# Fitting an antibody to an ArsR family regulator

How can antibody loops grip a surface that mixes oily side chains with charges of both signs? The site on this ArsR family transcriptional regulator from Pseudomonadota spans a helix, strands and loops, and a binder must cover its nonpolar parts without stranding its charges.

The target is: MDGVLQYLRSHGQGFDTEIAAAIGMPIEKVRRQLADLSADGDVLVCRSIQFKEGQPVEAMLCRVSGYIPPASPGRKPKR

The starting antibody Fv is: VH: QVQLKESGPGILQPSQTLSLTCSFSGFSLSTSRKMLSWIRQPSGKGLEWLAHIISNNESAYNPSLKSRLKISKDTSNNQVFLKITSVDTADTATYYCVQLSRGYWGQGTSVTVSS VL: DIVLTQSPGSLAVSLGQRATISCRASESLEKLDFDFLHWYQQKPGQPPKLLIYRASNRASGIPDRFSGSGSRTDFTLTINPVEADDVATYYCQQSVNLHPTFGAGTKLEIK

The predicted pose of the binder on its target:
Amino acid sequence: MDGVLQYLRSHGQGFDTEIAAAIGMPIEKVRRQLADLSADGDVLVCRSIQFKEGQPVEAMLCRVSGYIPPASPGRKPKR
Amino acid sequence: QVQLKESGPGILQPSQTLSLTCSFSGFSLSTSRKMLSWIRQPSGKGLEWLAHIISNNESAYNPSLKSRLKISKDTSNNQVFLKITSVDTADTATYYCVQLSRGYWGQGTSVTVSS
Amino acid sequence: DIVLTQSPGSLAVSLGQRATISCRASESLEKLDFDFLHWYQQKPGQPPKLLIYRASNRASGIPDRFSGSGSRTDFTLTINPVEADDVATYYCQQSVNLHPTFGAGTKLEIK
Repeated sequence: MDGVLQYLRSHGQGFDTEIAAAIGMPIEKVRRQLADLSADGDVLVCRSIQFKEGQPVEAMLCRVSGYIPPASPGRKPKR
Repeated sequence: QVQLKESGPGILQPSQTLSLTCSFSGFSLSTSRKMLSWIRQPSGKGLEWLAHIISNNESAYNPSLKSRLKISKDTSNNQVFLKITSVDTADTATYYCVQLSRGYWGQGTSVTVSS
Repeated sequence: DIVLTQSPGSLAVSLGQRATISCRASESLEKLDFDFLHWYQQKPGQPPKLLIYRASNRASGIPDRFSGSGSRTDFTLTINPVEADDVATYYCQQSVNLHPTFGAGTKLEIK
């Protein structure tokens, strides 16, 4: 089991940049593995915006299929 | 060898509910094979996505049809279901069960909504 | 919704020649440094058959006379050389988000 899928299975979800940092893998290799996993239906990927040092940076929020993120308090969950 | 097989009523009347079933065969069930989709095609026309079922707890629907669609599954029998309420003649099409991540398509089931 | 515009709507190509089909997206299809644009072939009475995935990768069993190129918003399917078996309608499809959309199709005929 590749470190990318193992990370996502133990955390439920994570940004591609966080996965790269956590497992010590170059972001390009992480993204290639995520694309393959997404094509196999193991992982779902959404575009998201993070802010780093006050600047918006596009990031890919990735989650293992079947993961239910915690609902935000006081908000309706989106589907 | 993966197979997807659709079944449905063939012919309906307007205002009825269309119920479709997708049955799987030829592959082992694993967590990596959880997303399935319904896509339809009116005769001589293009392809329109209807819904995904994404793992046990998530579904996604085409927003233009969302109020009429319900996707569900029976994991113990390897089946996925789609219901379309209040059909009319615009719902006449071939309906496909699809594993889009792999490009696997069933043969389709023809549905006609007659006047 | 992401609109995919195919051109031409139809084309006729002589056997042995090159056919080129264009797909333009209303916004970038790039995600994870890949372009999530796919090409399908469909013959009458059959389901679509995957030819090319993620812009340029041939699906299993697809001969190398089918190739895909392009990035971000502009994509091309090339069939070279065209054979009689290639008479079909060709669709592009994107999967950059959870709402996949399809081009309107391009009908290829032999002249």

All structures and binding effects here are computed, not measured. H: and L: mark the binder's heavy and light chains, and unprefixed residues belong to the target. Numbering is sequential along each chain, not by an antibody scheme. Each mutant is made from the running best, at first the starting design, and replaces it only if predicted to bind better.

## 1. L:Ser28 and L:Lys31

In the first light-chain loop, L:Ser28 grazes Arg47 and L:Lys31 rests on Val45. Should swapping L:serine 28 to asparagine and L:lysine 31 to methionine make binding worse?

No, predicted binding is better, and both swaps are kept. L:Asn28 gains a backbone hydrogen bond with Arg47, while L:Met31 lies across Val45, Cys46, Arg47 and Met60. An uncharged chain probably suits this largely nonpolar strand surface, though either swap could supply the gain.

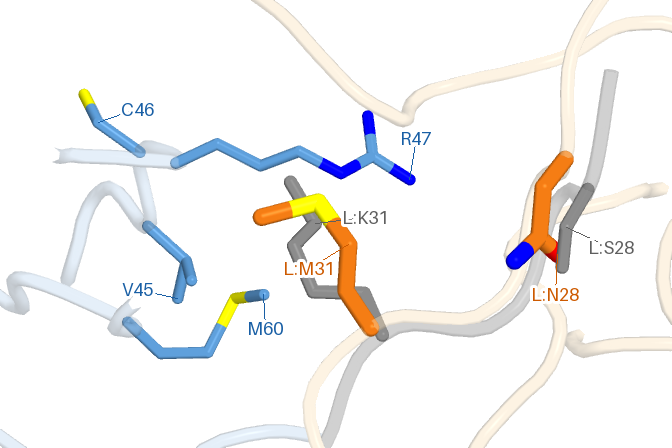
The swaps to L:Asn28 and L:Met31 beside Val45, Cys46, Arg47 and Met60, with old side chains gray, new ones orange and target residues blue. The close-ups each come from a single predicted structure, whose polar contacts are dashed; the text follows the consensus of the predictions, so the two can differ.

## 2. L:Met31 and L:Leu32

L:Met31 covers that strand surface, and L:Leu32 nestles among Asp16, Arg31, Leu34, Val45 and Met60. Do L:methionine 31 to asparagine and L:leucine 32 to tyrosine weaken the binder?

Yes, it is predicted to be far weaker. No reliable pose emerges, but lost nonpolar coverage or crowding by the ring could be responsible.

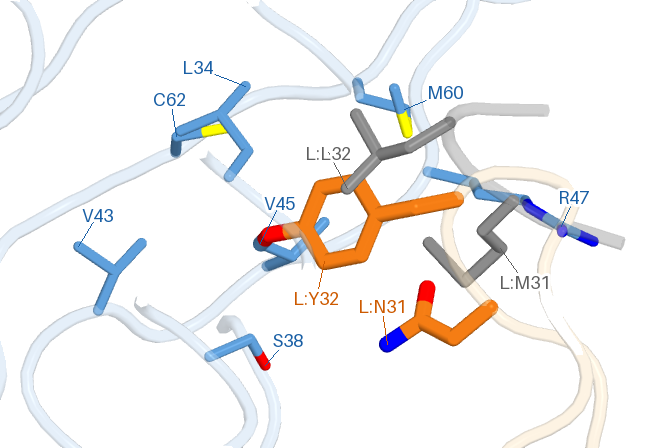
The swaps to L:Asn31 and L:Tyr32 near Leu34, Val45, Arg47 and Met60.

## 3. H:Ile54 and H:Asn56

In the second heavy-chain loop, H:Ile54 brushes Leu44, Ser65 and Gly66, and H:Asn56 touches Gly66. What is the impact of H:isoleucine 54 to leucine with H:asparagine 56 to serine?

Predicted binding strength increases, making this the running best. H:Leu54 settles on Gly41, H:Ser56 meets Ser65, and L:Arg54 gains a hydrogen bond to the Ala35 backbone. Together, the altered branching and smaller side chain may fit the target's loops more closely.

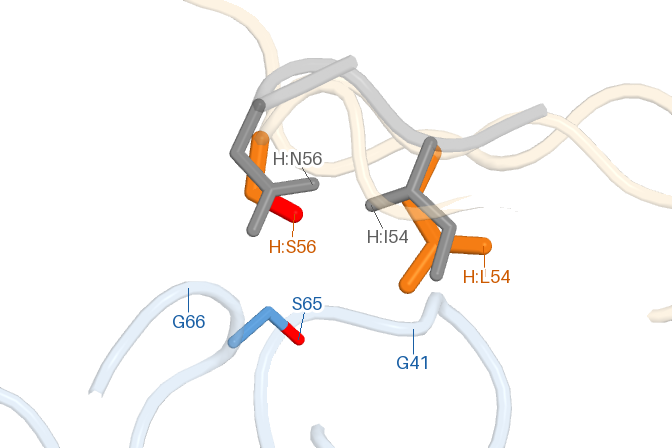
The swaps to H:Leu54 and H:Ser56 near Gly41, Ser65 and Gly66, with the old binder laid onto the new pose.

## 4. H:Arg33, H:Met35, H:Leu54 and L:Phe34

H:Arg33 touches Asp42 near the like-charged Arg9, and H:Met35 skims Ala39 and Asp40. H:Leu54 sits on Gly41, and L:Phe34 on Arg32 and Ala35. Should we prioritize combining H:arginine 33 to asparagine, H:methionine 35 to tryptophan, H:leucine 54 to histidine and L:phenylalanine 34 to leucine?

No, computed binding falls sharply. The pose is uncertain, and no single swap can be blamed.

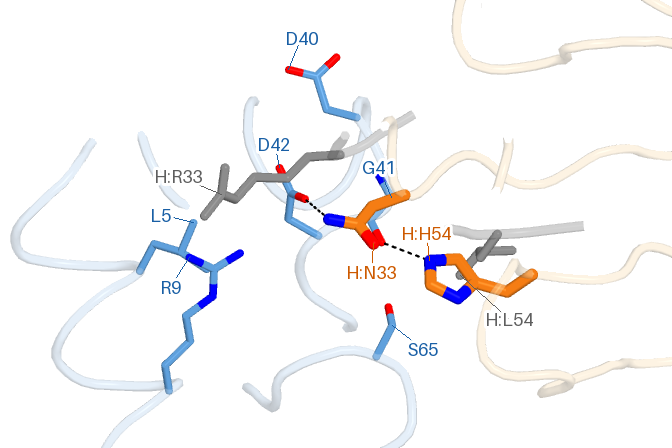
The swaps to H:Asn33 and H:His54 near Arg9, Gly41, Asp42 and Ser65.

## 5. L:Phe34

L:Phe34 leans on the helix at Arg32 and Ala35. Should L:phenylalanine 34 to tryptophan bind worse than the running best?

Yes, it is expected to bind worse. Tryptophan touches the same residues, so contacts do not explain the loss. Its larger ring may simply fit less comfortably.

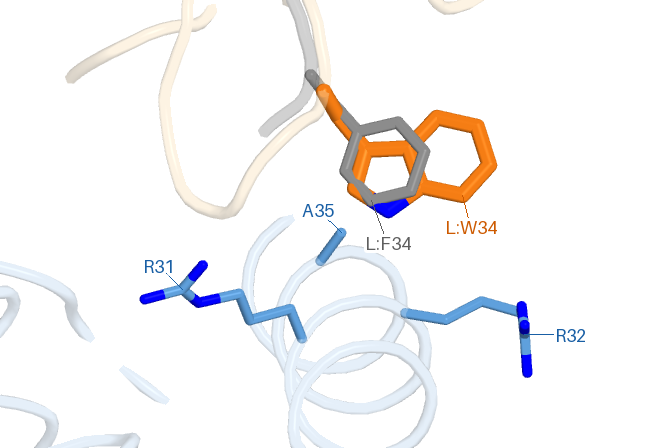
The swap to L:Trp34 beside Arg31, Arg32 and Ala35.

## 6. H:Lys34, H:Leu54, L:Leu29 and L:Glu30

H:Lys34 grazes Asp40, and H:Leu54 touches Gly41. L:Leu29 brushes Arg47, with which L:Glu30 makes a backbone hydrogen bond. Do H:lysine 34 to glutamine, H:leucine 54 to threonine, L:leucine 29 to phenylalanine and L:glutamate 30 to isoleucine weaken the binder?

Yes, greatly, in the prediction. No dependable pose results. Removing charges near oppositely charged target residues may contribute.

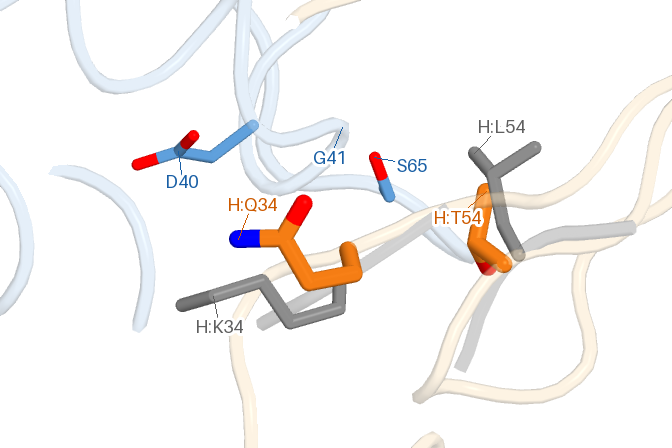
The swaps to H:Gln34 and H:Thr54 near Asp40, Gly41 and Ser65.

## 7. H:Leu54 and L:Leu32

H:Leu54 rests on Gly41, while L:Leu32 fills a pocket between helix and strands, lined by Arg31, Leu34, Ala35, Val45 and Met60. How do H:leucine 54 to lysine and L:leucine 32 to phenylalanine affect binding?

Modelled binding strength decreases greatly. Yet L:Phe32 keeps those neighbors and adds Cys62, and H:Lys54 hydrogen-bonds to Ser65 and the Gly41 backbone. H:Glu58 trades its Arg63 salt bridge for a hydrogen bond to Ser65, which H:Ser56 leaves. Either swap may strain the fit despite the added contacts.

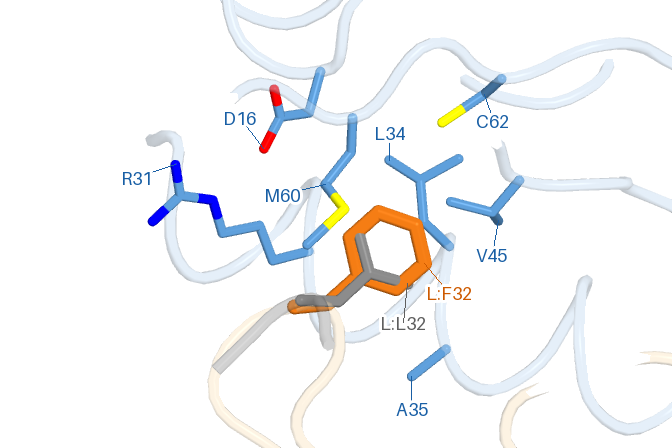
The swap to L:Phe32 among Arg31, Leu34, Ala35, Val45, Met60 and Cys62.

## 8. H:Leu54, L:Leu29, L:Leu32 and L:Phe34

These residues meet Gly41, the fringe of Arg47, the pocket and the helix, respectively. Should we prioritize H:leucine 54 to lysine with L:leucine 29 to isoleucine, L:leucine 32 to serine and L:phenylalanine 34 to aspartate?

No, predicted binding drops steeply. The model finds no convincing pose, possibly because small polar groups leave the pocket and helix uncovered.

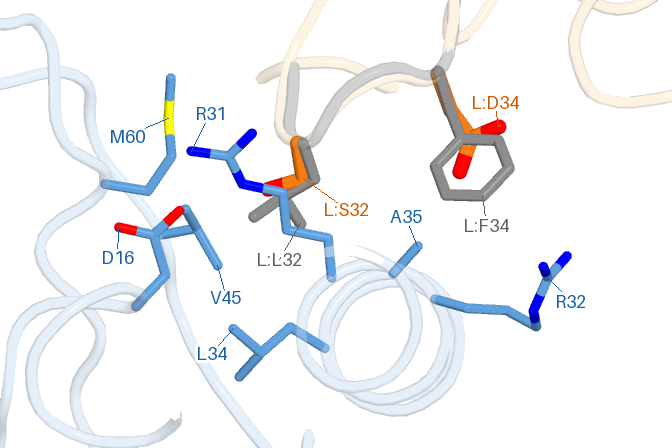
The swaps to L:Ser32 and L:Asp34 near Arg32, Leu34, Ala35 and Val45, with the mutant laid onto the earlier design's pose.

## 9. H:Ser55 and H:Arg102

H:Ser55 barely reaches Asp42, while H:Arg102, in the third heavy-chain loop, forms a salt bridge with Asp40. Should H:serine 55 to arginine with H:arginine 102 to glycine bind worse?

No, predicted binding is about the same, and the running best stands. The bridge disappears, and H:Arg55 replaces H:Arg33 as the like charge near Arg9. The bridge appears dispensable, unless the swaps offset each other.

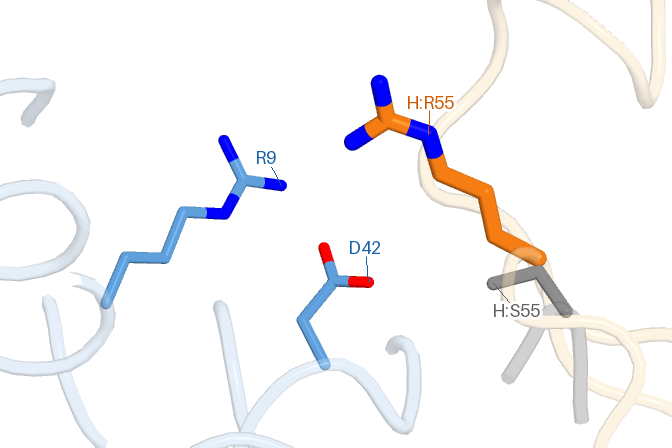
The swap to H:Arg55 near Arg9 and Asp42.

## 10. L:Leu32

L:Leu32 occupies the pocket bordered by Arg31, Leu34, Ala35, Val45 and Met60. Does L:leucine 32 to arginine make a weaker binder?

Yes, a far weaker one by computation, with no trustworthy pose. A long, charged side chain probably fits poorly among nonpolar groups and beside Arg31.

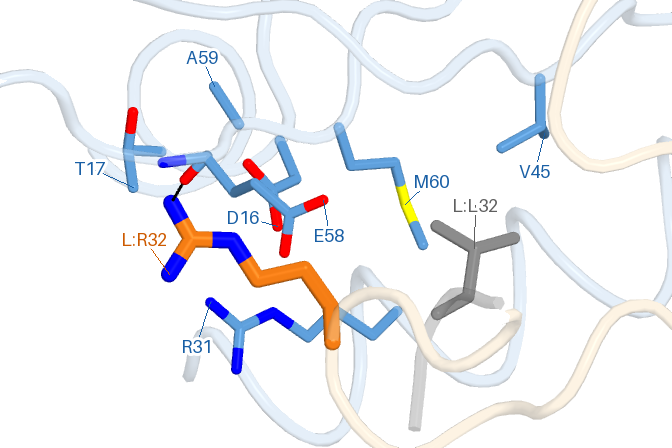
The swap to L:Arg32 near Asp16, Arg31, Val45 and Met60.

## 11. H:Leu29

H:Leu29, in the first heavy-chain loop, has no lasting target contact. What is the impact of H:leucine 29 to serine?

Predicted binding strength increases, and the swap is carried forward. Serine makes no steady contact either, but H:Lys34 gains a salt bridge to Asp42, H:Ser55 hydrogen-bonds to Asp42, and H:Ser101 presses on Asp40. H:Arg33 leaves Arg9 and Asp42, and H:Leu54 leaves Gly41. The loop probably resettles, placing its charges more favorably.

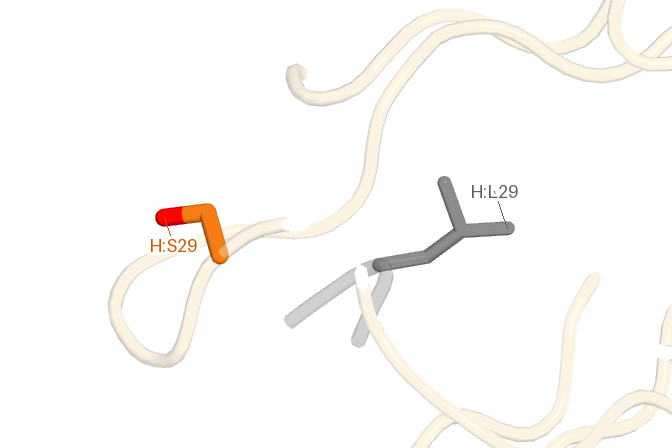
The swap to H:Ser29, with the old binder laid onto the new pose and no target residue close enough to draw.

## 12. L:His99

L:His99, in the third light-chain loop, makes no steady contact with the target. Should we prioritize L:histidine 99 to leucine?

There is no particular reason to, since predicted binding barely changes, and the running best stays. Leucine also remains off the target. Elsewhere H:Leu54 regains Gly41, H:Ser56 hydrogen-bonds to Ser65 and H:Glu58 bridges to Arg63, without evident benefit.

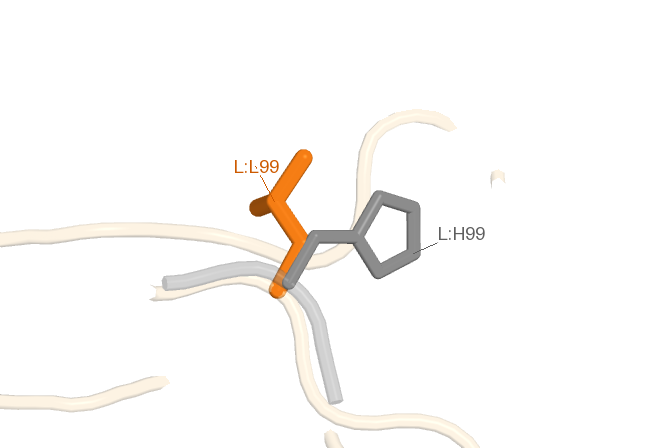
The swap to L:Leu99, with no target residue close enough to draw.

## 13. H:Lys34, H:Ser56, L:Leu32 and L:Phe34

H:Lys34 pairs with Asp40 and Asp42, H:Ser56 touches Ser65, and L:Leu32 and L:Phe34 cover the pocket and helix. Should H:lysine 34 to asparagine, H:serine 56 to tyrosine, L:leucine 32 to glutamate and L:phenylalanine 34 to glutamate make binding worse?

Yes, predicted binding is far worse, and the pose is unresolved. Lost salt bridges and a charge in the oily pocket are both plausible causes.

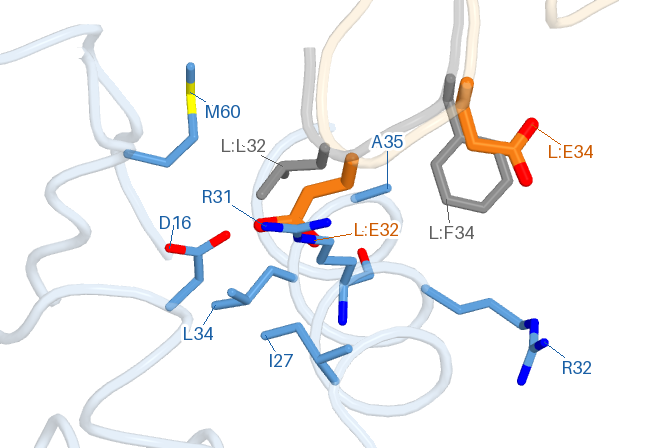
The swaps to L:Glu32 and L:Glu34 near Arg31, Arg32, Leu34 and Met60, with the mutant laid onto the earlier design's pose.

## 14. L:Met31

L:Met31 now lies against Val45 and Met60. Does L:methionine 31 to tryptophan weaken the binder?

Yes, the model makes it weaker. Tryptophan touches Val45 and Cys46 but loses Met60, and L:Asn28 loses its backbone hydrogen bond with Arg47. The rigid ring probably follows the strands less well than flexible methionine.

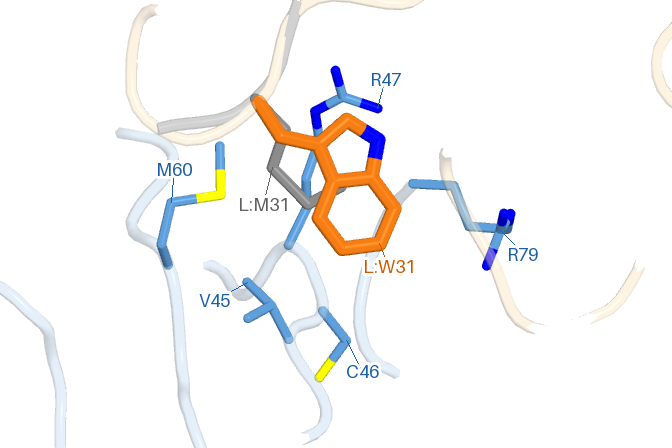
The swap to L:Trp31 near Val45, Cys46, Arg47 and Met60.

## 15. H:Ser101 and L:Arg54

H:Ser101 touches Ala39 and hydrogen-bonds to Asp40. L:Arg54 holds the Ala35 backbone and forms a salt bridge with Asp36. How do H:serine 101 to aspartate and L:arginine 54 to threonine affect binding?

Computed binding strength decreases sharply, leaving no credible pose. Adding a negative charge and removing a positive one probably both work against this acidic stretch, though their effects cannot be separated.

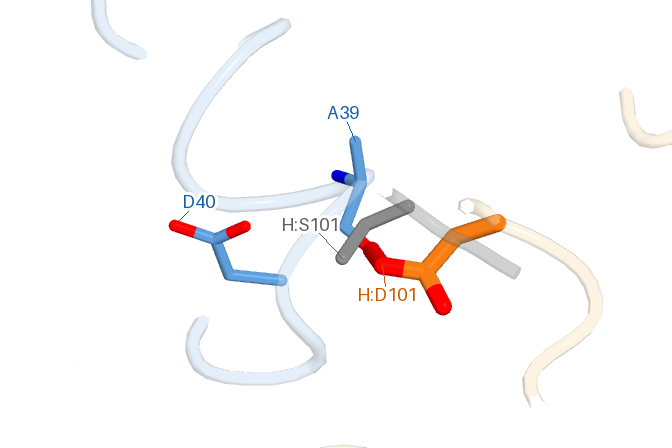
The swap to H:Asp101 beside Ala39 and Asp40.

## 16. L:Leu32 and L:Asp33

L:Leu32 fills the pocket, and L:Asp33 forms a salt bridge with Arg31. Should we prioritize L:leucine 32 to valine with L:aspartate 33 to proline?

No, predicted binding falls a long way. Both new residues touch only Arg31, and the bridge is gone. Valine seems too short for the pocket, although proline may also distort the loop.

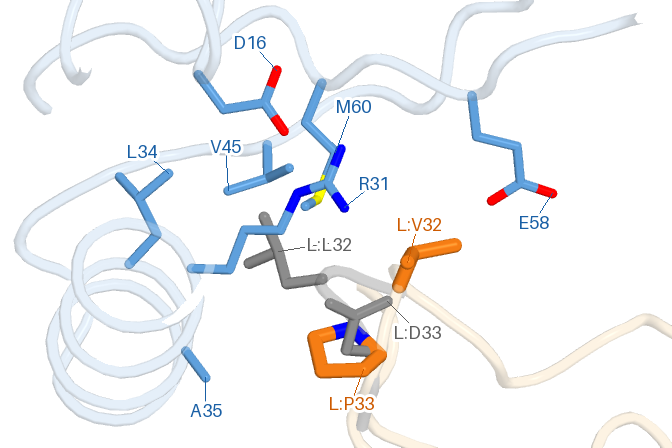
The swaps to L:Val32 and L:Pro33 near Arg31, Leu34, Val45 and Met60.

## 17. H:Ser59, L:Phe34, L:Asn97 and L:His99

Of these, only L:Phe34 steadily touches the target, at Arg32 and Ala35. Should H:serine 59 to threonine, L:phenylalanine 34 to leucine, L:asparagine 97 to methionine and L:histidine 99 to leucine make binding worse?

No, predicted binding is better, and all are kept. L:Met97 reaches Cys46, L:Leu34 retains only Arg32, and H:Thr59 and L:Leu99 stay off the target. The heavy-chain contacts gained in mutant 12 return, while hydrogen bonds from H:Ser55 to Asp42 and L:Arg54 to Ala35 vanish. Added nonpolar contact at Cys46 may help, but no swap can claim the gain alone.

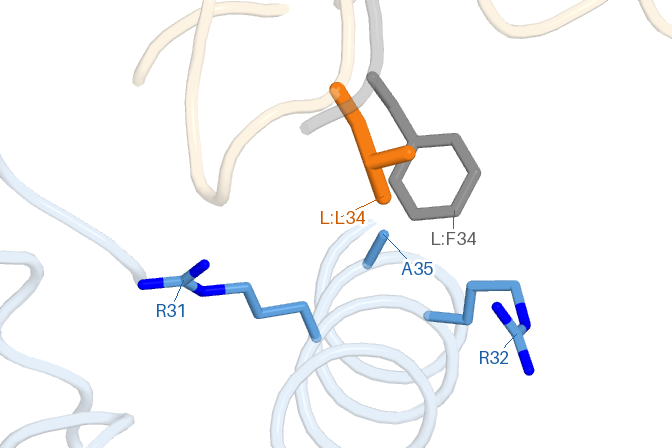
The swap to L:Leu34 near Arg31, Arg32 and Ala35.

## What this target wants

Mutant 17 is the best design overall, with a confidently modelled interface and far better predicted binding than the start.

Its sequence is: VH: QVQLKESGPGILQPSQTLSLTCSFSGFSSSTSRKMLSWIRQPSGKGLEWLAHILSSNETAYNPSLKSRLKISKDTSNNQVFLKITSVDTADTATYYCVQLSRGYWGQGTSVTVSS VL: DIVLTQSPGSLAVSLGQRATISCRASENLEMLDLDFLHWYQQKPGQPPKLLIYRASNRASGIPDRFSGSGSRTDFTLTINPVEADDVATYYCQQSVMLLPTFGAGTKLEIK

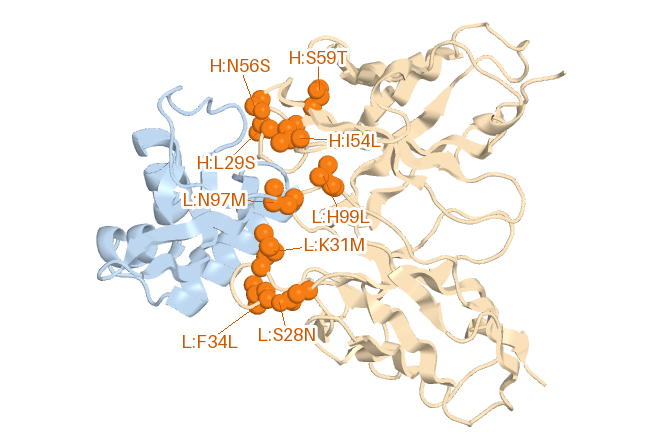
The final complex, with the target pale blue, the binder pale orange and side chains that differ from the start as orange spheres.

The predictions favor medium-sized nonpolar side chains on the light chain: L:Leu32 in the pocket, L:Met31 across the strands, and perhaps L:Met97 at Cys46. L:Leu34 and L:Phe36 cover the helix, while L:Asn28 and L:Glu30 make backbone hydrogen bonds with Arg47.

Around this core, they favor complementary charges, with L:Asp33 at Arg31, L:Arg54 at Asp36, H:Lys34 near Asp40 and H:Glu58 at Arg63. Small hydroxyl side chains at H:56 and H:101 meet Ser65 and Asp40, H:Leu54 covers Gly41, and H:Ser29 appears to help indirectly.

They argue against tryptophan at L:31 or L:34, arginine at L:32, and probably added negative charge beside Asp40. Every mutant that replaces L:Leu32 is predicted to bind far worse, so although most carry other swaps too, that leucine is the first residue to preserve.